Interviewer: The target is a proteophosphoglycan from Fulvimarina pelagi, possibly a single domain of it: MMNDTNRTDSAGLAALAARAEGASATGAPVERWNPPYCGKIDMRIARDGRWFYQGSPIERPSLVRLFASVLKVEGDGETYLVTPVEKLIITVEDAHFIAVEVARHLEGEEPALTFRTNIGDLVTAGPDHAIELPDVLDDAFTPYLLVRAGLRAKLSRPVAMEVAEWLEKDADGIFLRSGGVRFAGPKGGLADE

The starting design is an 85-residue minibinder: MRRRSRAEREAREFFREAFKVYGKEVYEELRERGFSSEEIERLMRRAFYNFLHELAQIFPFAYLFYRLPDFYDEIMEIVRELIRR

Backbone model:
């Protein structure tokens, strides 16, 4: 049963939301906790978004989601896992999350892009969740989406390609509209290179 | 100690949610294998014990919060709700 009152964008958003696993985009209230620093542990978020502990992949999604919910980047630039009683430095090779799906839809009359991360969070690019649209590097367009306070999602290549289709151009340059915000796009554009 | 009491409540909620999510995963796996409700409850109790020990390897103080007298009873109520569906 399809509602014809909305475009495919609305159906895409509904499908994306159905695949979200109940994770909260706000995470745990790690800012309220002021625990002692208890050291660095051998936990690593790899460039592809997989998590490792002592060199072995963390295979349970529920553990990954738990640890992701307590991530915090502090003023020293380090990434911590924070609980009410301890905080621990971990290693992050690139971004904390990977955006693995995107849906374009309307909020009122404005376009909005909602992303699903590999952890299951839903994030809409807009005033609270900026998207960085850097120049092409080594033939790759790799945007980053702010998920929360210092934590970013790297767009996967398929998602980056979808976002590229929604870039606009005017006299001031290339840009992306989402959530009532105009985000500056790559300065040199996405040439056929 | 009021701030510590709030931190304890928040830590309890954080780990309780982790066990709830983990329990749903285990329940669905066991249900797909065709175990009875009684077998599922027994196996999930063992699984929760093991999960607590895994968490404690990473967060050494985690199981100190969950040594509270009713922790396993709370988590097993979540399991029973999943079984009743």
């Amino acid at each position: 049963m399809m509602n014809d009152t909305n475009r495919t964008d609305s159906a895409g958003l509904a499908a994306l939301a159905a695949r979200a696993e109940g994770a909260s985009a706000t995470g745990a209230p790690v800012e309220r906790w002021n625990p002692p620093y208890c050291g660095k542990i051998d936990m690593r978020i790899a460039r592809d978004g997989r998590w490792f502990y002592q060199g072995s992949p963390i295979e349970r999604p529920s553990l990954v989601r738990l640890f992701a919910s307590v991530l915090k980047v502090e003023g020293d630039g380090e990434t911590y896992l924070v609980t009410p009683v301890e905080k621990l430095i971990i290693t992050v090779e690139d971004a904390h999350f990977i955006a693995v799906e995107v849906a374009r839809h309307l909020e009122g009359e404005e376009p909005a892009l909602t992303f699903r991360t590999n952890i299951g969070d839903l994030v809409t690019a807009g005033p609270d969740h900026a998207i960085e649209l850097p120049d092409v590097l080594d033939d790759a367009f790799t945007p980053y989406l702010l998920v929360r306070a210092g934590l970013r999602a790297k767009l996967s290549r398929p998602v980056a390609m979808e976002v590229a289709e929604w870039l606009e151009k005017d006299a001031d340059g290339i840009f992306l509209r989402s959530g009532g915000v105009r985000f500056a796009g790559p300065k040199g554009g996405l040439a056929d290179e | 100690m009021r701030r510590r009491s709030r931190a304890e409540r928040e830590a309890r909620e954080f780990f309780r949610e982790a066990f709830k999510v983990y329990g749903k995963e285990v329940y669905e796996e066991l249900r797909e294998r065709g175990f009875s409700s009684e077998e599922i409850e027994r196996l999930m109790r063992r699984a929760f014990y093991n999960f607590l020990h895994e968490l404690a390897q990473i967060f050494p103080f985690a199981y100190l919060f969950y040594r509270l007298p009713d922790f396993y009873d709370e988590i097993m109520e979540i399991v029973r709700e999943l079984i009743r569906r």

Where do they meet?

Designer: On the target's helix around L63, L66 and F67, neighbouring strands bearing M43, Y53 and L81, and loops that include W33, R60 and P84. All structures and binding outcomes here come from computation, with no experimental measurement behind them. Each candidate is compared with the incumbent, the best design so far.

Interviewer: Take F14Y with L55I. In the binder's first helix, F14 rests on target A28, L66 and V70; in its second, L55 meets L63 and L66.

Designer: The modelled interface holds about level, so the incumbent stays. Y14 keeps A28 and hydrogen-bonds to S69 but leaves L66 and V70, while I55 keeps leucine's partners. The polar gain may offset the lost packing.

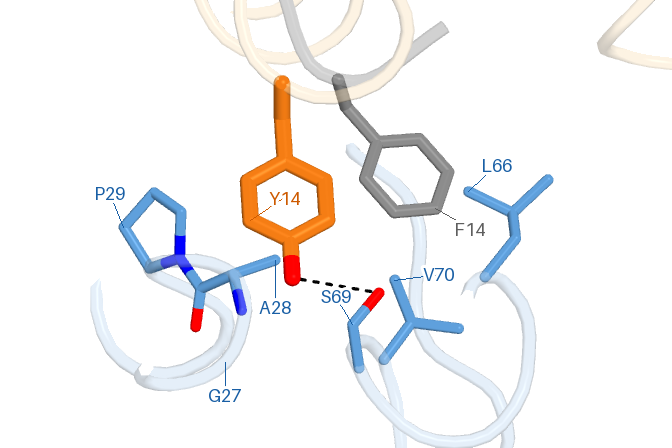
F14Y near target A28, L66, S69 and V70, with the old side chain gray, the new one orange and target residues blue. These views use one predicted model apiece and draw its polar contacts as dashes; only those that persist from model to model count as bonds in the text.

Interviewer: What about F14Y with E10L? Binder E10 forms a salt bridge with target R32 and a hydrogen bond to W33.

Designer: The modelled interface deteriorates, and no reliable pose emerges. Since F14Y was tolerated beside L55I, suspicion falls on leucine at position 10, though that swap is not isolated.

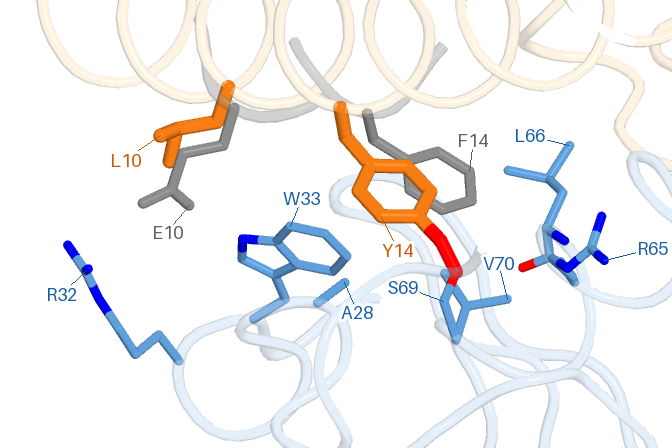
F14Y and E10L with target A28, R32, W33 and L66.

Interviewer: Next come F14I, Y22R and E25D, all in the first helix. Y22 lies against target R60, and E25 touches S62 and pairs with R65.

Designer: This candidate has no dependable placement, and the modelled interface deteriorates. Arginine may be repelled by target R60, and the two shortened side chains may miss their partners.

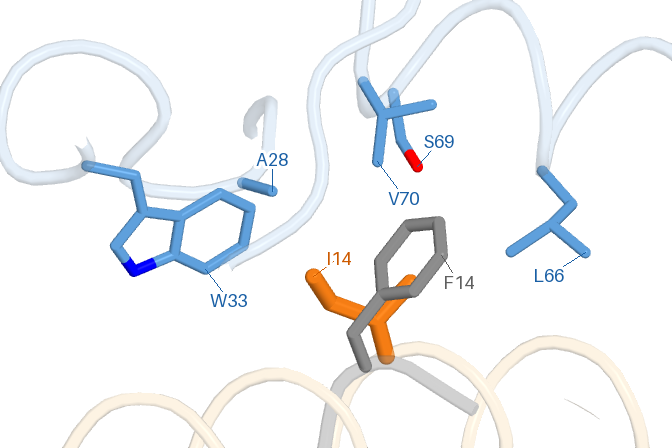
F14I beside target A28, L66 and V70.

Interviewer: And I58R with P60E? I58, ending the second helix, sits against target M43, Y53 and F67. P60, starting the third, grazes E86.

Designer: Again the modelled interface deteriorates, leaving the pose uncertain. Arginine would put a charge in a hydrophobic pocket, and glutamate would approach the acidic E86. Either could be responsible.

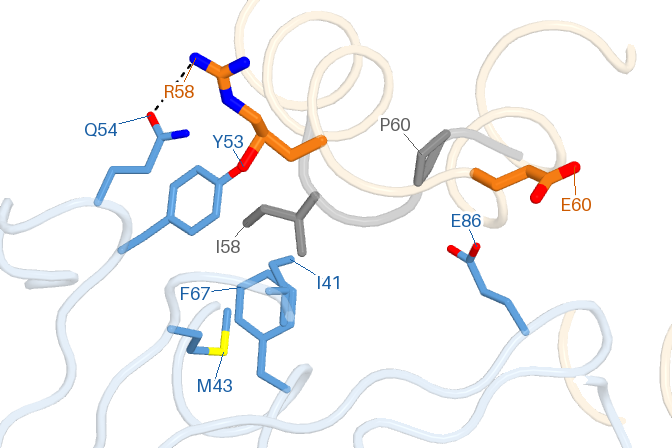
I58R and P60E among target M43, Y53, F67 and E86.

Interviewer: Suppose I58V is paired with V21F, a first-helix position with no lasting target contact.

Designer: The modelled interface improves, making this the incumbent. F21 lies along target R65, and V58 retains all of isoleucine's partners. Binder Q57 gains a backbone hydrogen bond to Y53, although E25 loses its salt bridge. The ring plausibly adds buried surface while valine still fills the pocket adequately.

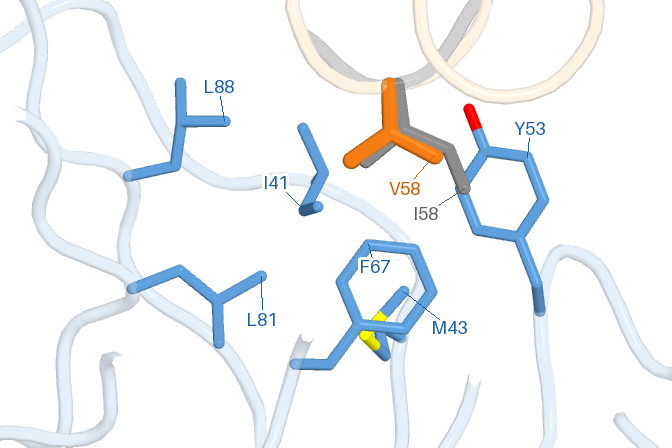
I58V with target M43, Y53 and F67.

Interviewer: How do F14R and F59I fare? F14 still covers target A28, L66 and V70. F59, in the loop after the second helix, contacts F67, L81, T83, E86 and L88.

Designer: The modelled interface deteriorates sharply, with no credible pose. Both rings leave largely nonpolar surroundings. Arginine probably suits them poorly, and branched isoleucine may lack the reach F59 has.

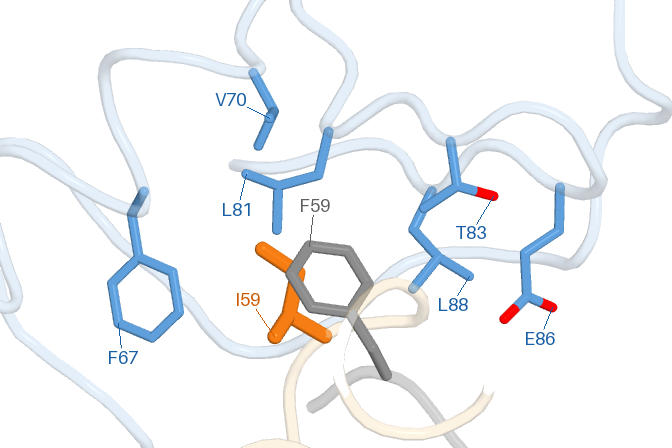
F59I amid target F67, L81, T83 and L88.

Interviewer: Consider E17Y and Y22V in the first helix. E17 has no consistent partner, and Y22 touches target R60 and S62.

Designer: Both swaps are carried forward, because the modelled interface improves. Y17 settles on target A28 and L66 and hydrogen-bonds to S69, while V22 only brushes its old neighbours. Binder A7 and A11 leave P84, and F14 leaves A28. The tyrosine's combination of packing and hydrogen bonding likely outweighs those losses.

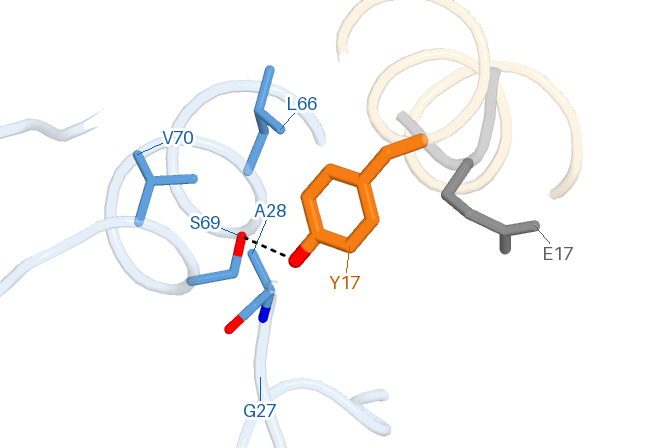
E17Y near target A28, L66 and S69.

Interviewer: What happens with E54R and F61V? Second-helix E54 forms a salt bridge with target R60, and third-helix F61 covers T83, V85 and E86.

Designer: Here the modelled interface deteriorates. R54 merely skims L63, and binder E25 and E29 take over the pairing with R60. V61 keeps its neighbours and adds a backbone hydrogen bond to E86, but binder F14 slips off L66. Placing like charges together, or shrinking the ring, could explain the decline.

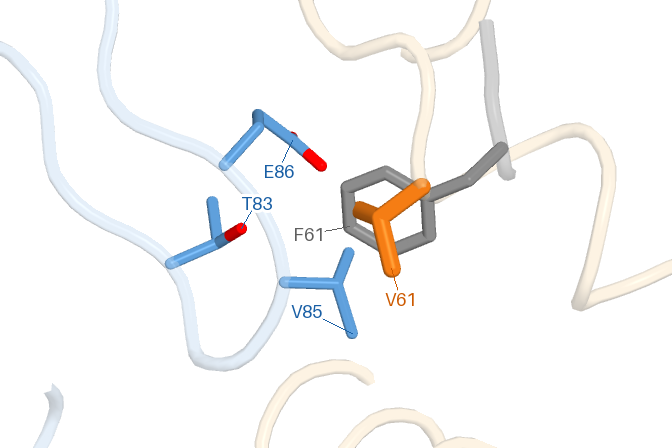
F61V beside target T83, V85 and E86.

Interviewer: Now F21R, Q57L and V58D. F21 spans target S62, R65, L66 and S69, Q57 has its backbone bond to Y53, and V58 occupies the pocket by M43 and F67.

Designer: The modelled interface deteriorates severely, and the binder cannot be placed with confidence. Burying aspartate is usually costly, and R21 would face target R65. Leucine's share is unknown.

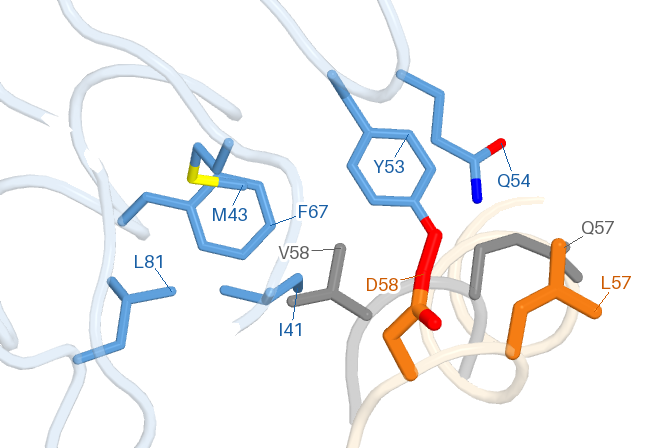
V58D and Q57L with target M43, Y53, Q54 and F67.

Interviewer: How about Y17F with V58A? Y17 touches target A28 and L66 and bonds to S69; V58 meets M43, Y53 and F67.

Designer: With this pair, the modelled interface deteriorates. F17 still packs but has no hydroxyl to offer S69, and A58 reaches only F67. A missing hydrogen bond and an underfilled pocket are both reasonable explanations.

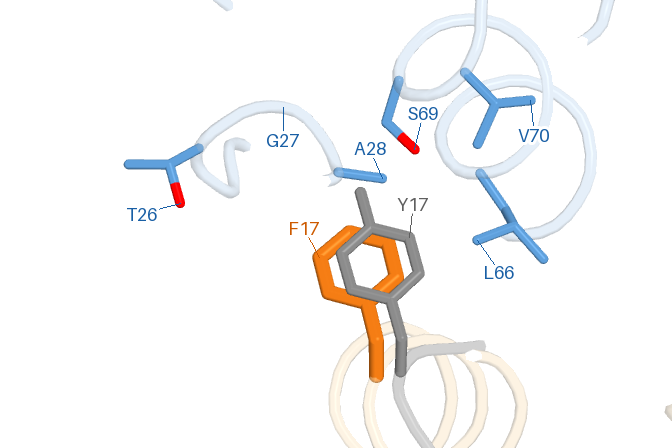
Y17F near target A28, L66 and S69.

Interviewer: Then F21N and F59T, one ring lying along the target's helix at R65, the other between F67, L81 and L88?

Designer: No trustworthy pose appears, and the modelled interface deteriorates markedly. Small polar side chains presumably cannot replace the surface those rings bury.

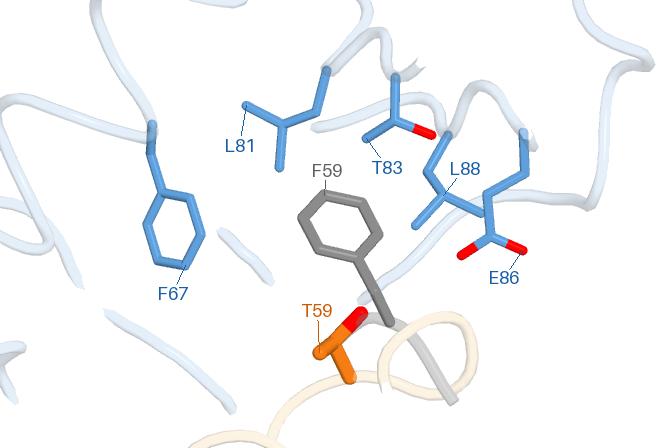
F59T laid onto the earlier design's pose, among target F67, L81 and L88.

Interviewer: What of E28R and Q57R? Binder E28, in the first helix, has no stable contact, and Q57 bonds through the backbone to target Y53.

Designer: The modelled interface improves, and the candidate becomes the incumbent. R28 finds no regular partner here, and R57 keeps the same backbone bond. Elsewhere, binder E13 gains packing and a hydrogen bond with target W33. The swapped residues' own contacts do not explain the gain.

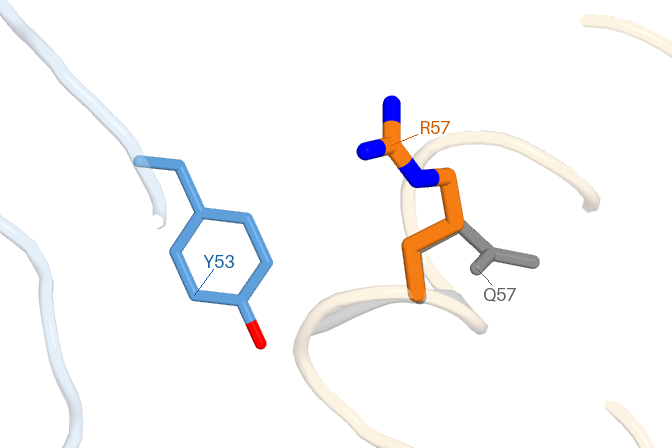
Q57R beside target Y53.

Interviewer: Take H53E and F61R. Binder H53, in the second helix, makes no steady contact, while F61 covers target T83, V85 and E86.

Designer: The incumbent stays, as the modelled interface deteriorates. E53 remains unengaged. R61 meets target C38 and E86, with a backbone bond to the latter, but abandons T83 and V85. As with valine earlier, an extra backbone bond may not repay the loss of the ring.

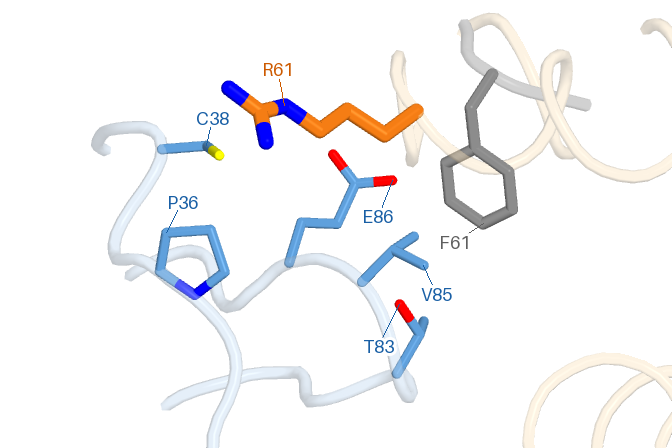
F61R with target C38, T83, V85 and E86.

Interviewer: And E13W with F59Y? First-helix E13 bonds to target W33 and touches it and P84; F59 is in its pocket by F67 and L81.

Designer: Together they make the modelled interface deteriorate. W13 packs against target P29 and W33 without the hydrogen bond, and Y59 loses L81. The hydroxyl may fit badly in that nonpolar pocket, though the lost bond could matter as much.

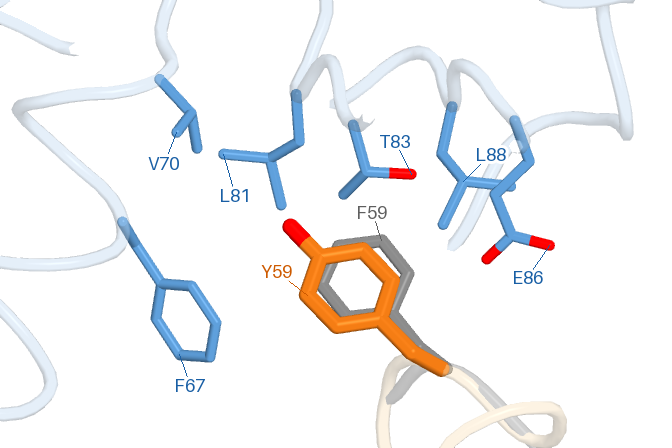
F59Y among target F67, L81, T83 and L88.

Interviewer: What do M1G and E54T do? M1, at the binder's tip, has no contact, and E54 now only lightly touches target R60 and L63.

Designer: The modelled interface deteriorates. G1 stays clear and T54 just grazes L63. Binder E25 and E29 pair with R60, as they did with E54R, and E13 loses W33. Removing the acid may shift how the binder sits.

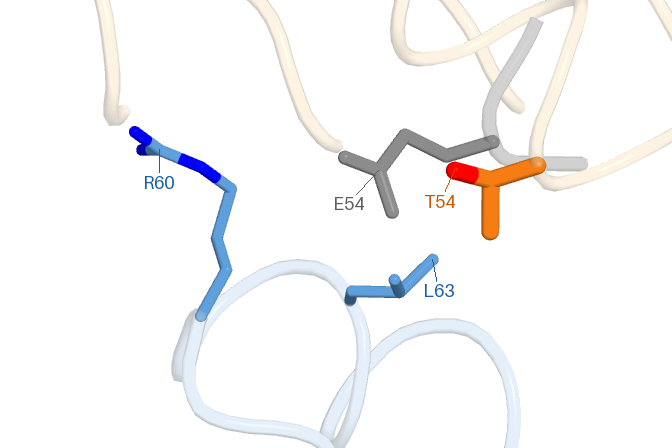
E54T near target R60 and L63.

Interviewer: Consider E10A, E25L and A47E. E10 now rests on target P84, E25 scarcely reaches R65, and second-helix A47 scarcely reaches R60.

Designer: For this trio the modelled interface improves, so it takes over as incumbent. A10 fits against target P84 and V85, L25 packs along E21, S62 and R65, and E47 forms a salt bridge with R60. Alanine may fit where leucine was too bulky, although the surrounding design has changed. All three gain contacts, so none can claim the credit alone.

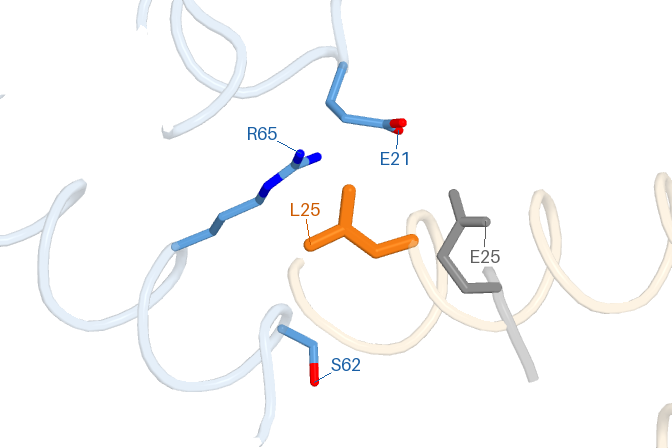
E25L with target E21, S62 and R65.

Interviewer: And F21Y, R28Y and F59M? F21 lies on target R65, L66 and S69. R28 now touches target E21 and bonds to the backbone of A18 and A20. F59 keeps its usual pocket.

Designer: The modelled interface is essentially unchanged, and the incumbent remains. Y21 keeps the same partners, Y28 gives up the hydrogen bonds, and M59 retains everything except E86. Flexible, nonpolar methionine seems able to stand in for the ring, and a new bond from binder E47 to target S62 may offset some losses.

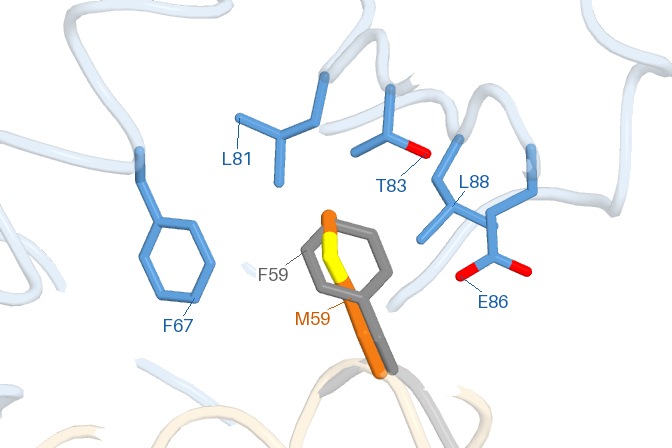
F59M amid target F67, L81, T83 and L88.

Interviewer: Which design comes out best overall?

Designer: The one carrying E10A, E17Y, V21F, Y22V, E25L, E28R, A47E, Q57R and I58V. Its predicted interface is confident and far better than the starting one: MRRRSRAERAAREFFRYAFKFVGKLVYRELRERGFSSEEIERLMRREFYNFLHELARVFPFAYLFYRLPDFYDEIMEIVRELIRR

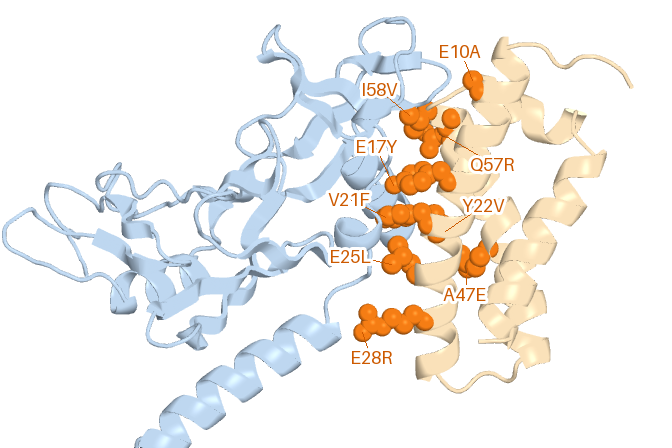
The whole final complex, with the target pale blue, the binder pale orange and side chains that differ from the start as orange spheres.

Interviewer: So what does this target want from a binder?

Designer: The predictions favor a hydrophobic core of contacts, though the swaps came in groups and individual preferences are inferences. Binder position 58 suits valine or isoleucine against target M43, Y53 and F67. Position 59 suits phenylalanine, or possibly methionine, reaching L81 and L88. Rings at 14 and 61 cover the target's T83 to E86 stretch, while F51 and L55 lie on its helix.

Along the binder's first helix, they favor alanine at 10, tyrosine at 17 to bond with target S69, an aromatic at 21 and leucine at 25. Around the edge, binder E13 bonds to W33 and E47 pairs with R60, with E54 worth keeping nearby.

They argue against charge or too little bulk at 58, and against branched or polar replacements at 59. They also disfavor losing the rings at 14, 21 and 61, or placing arginine opposite target R60 or R65.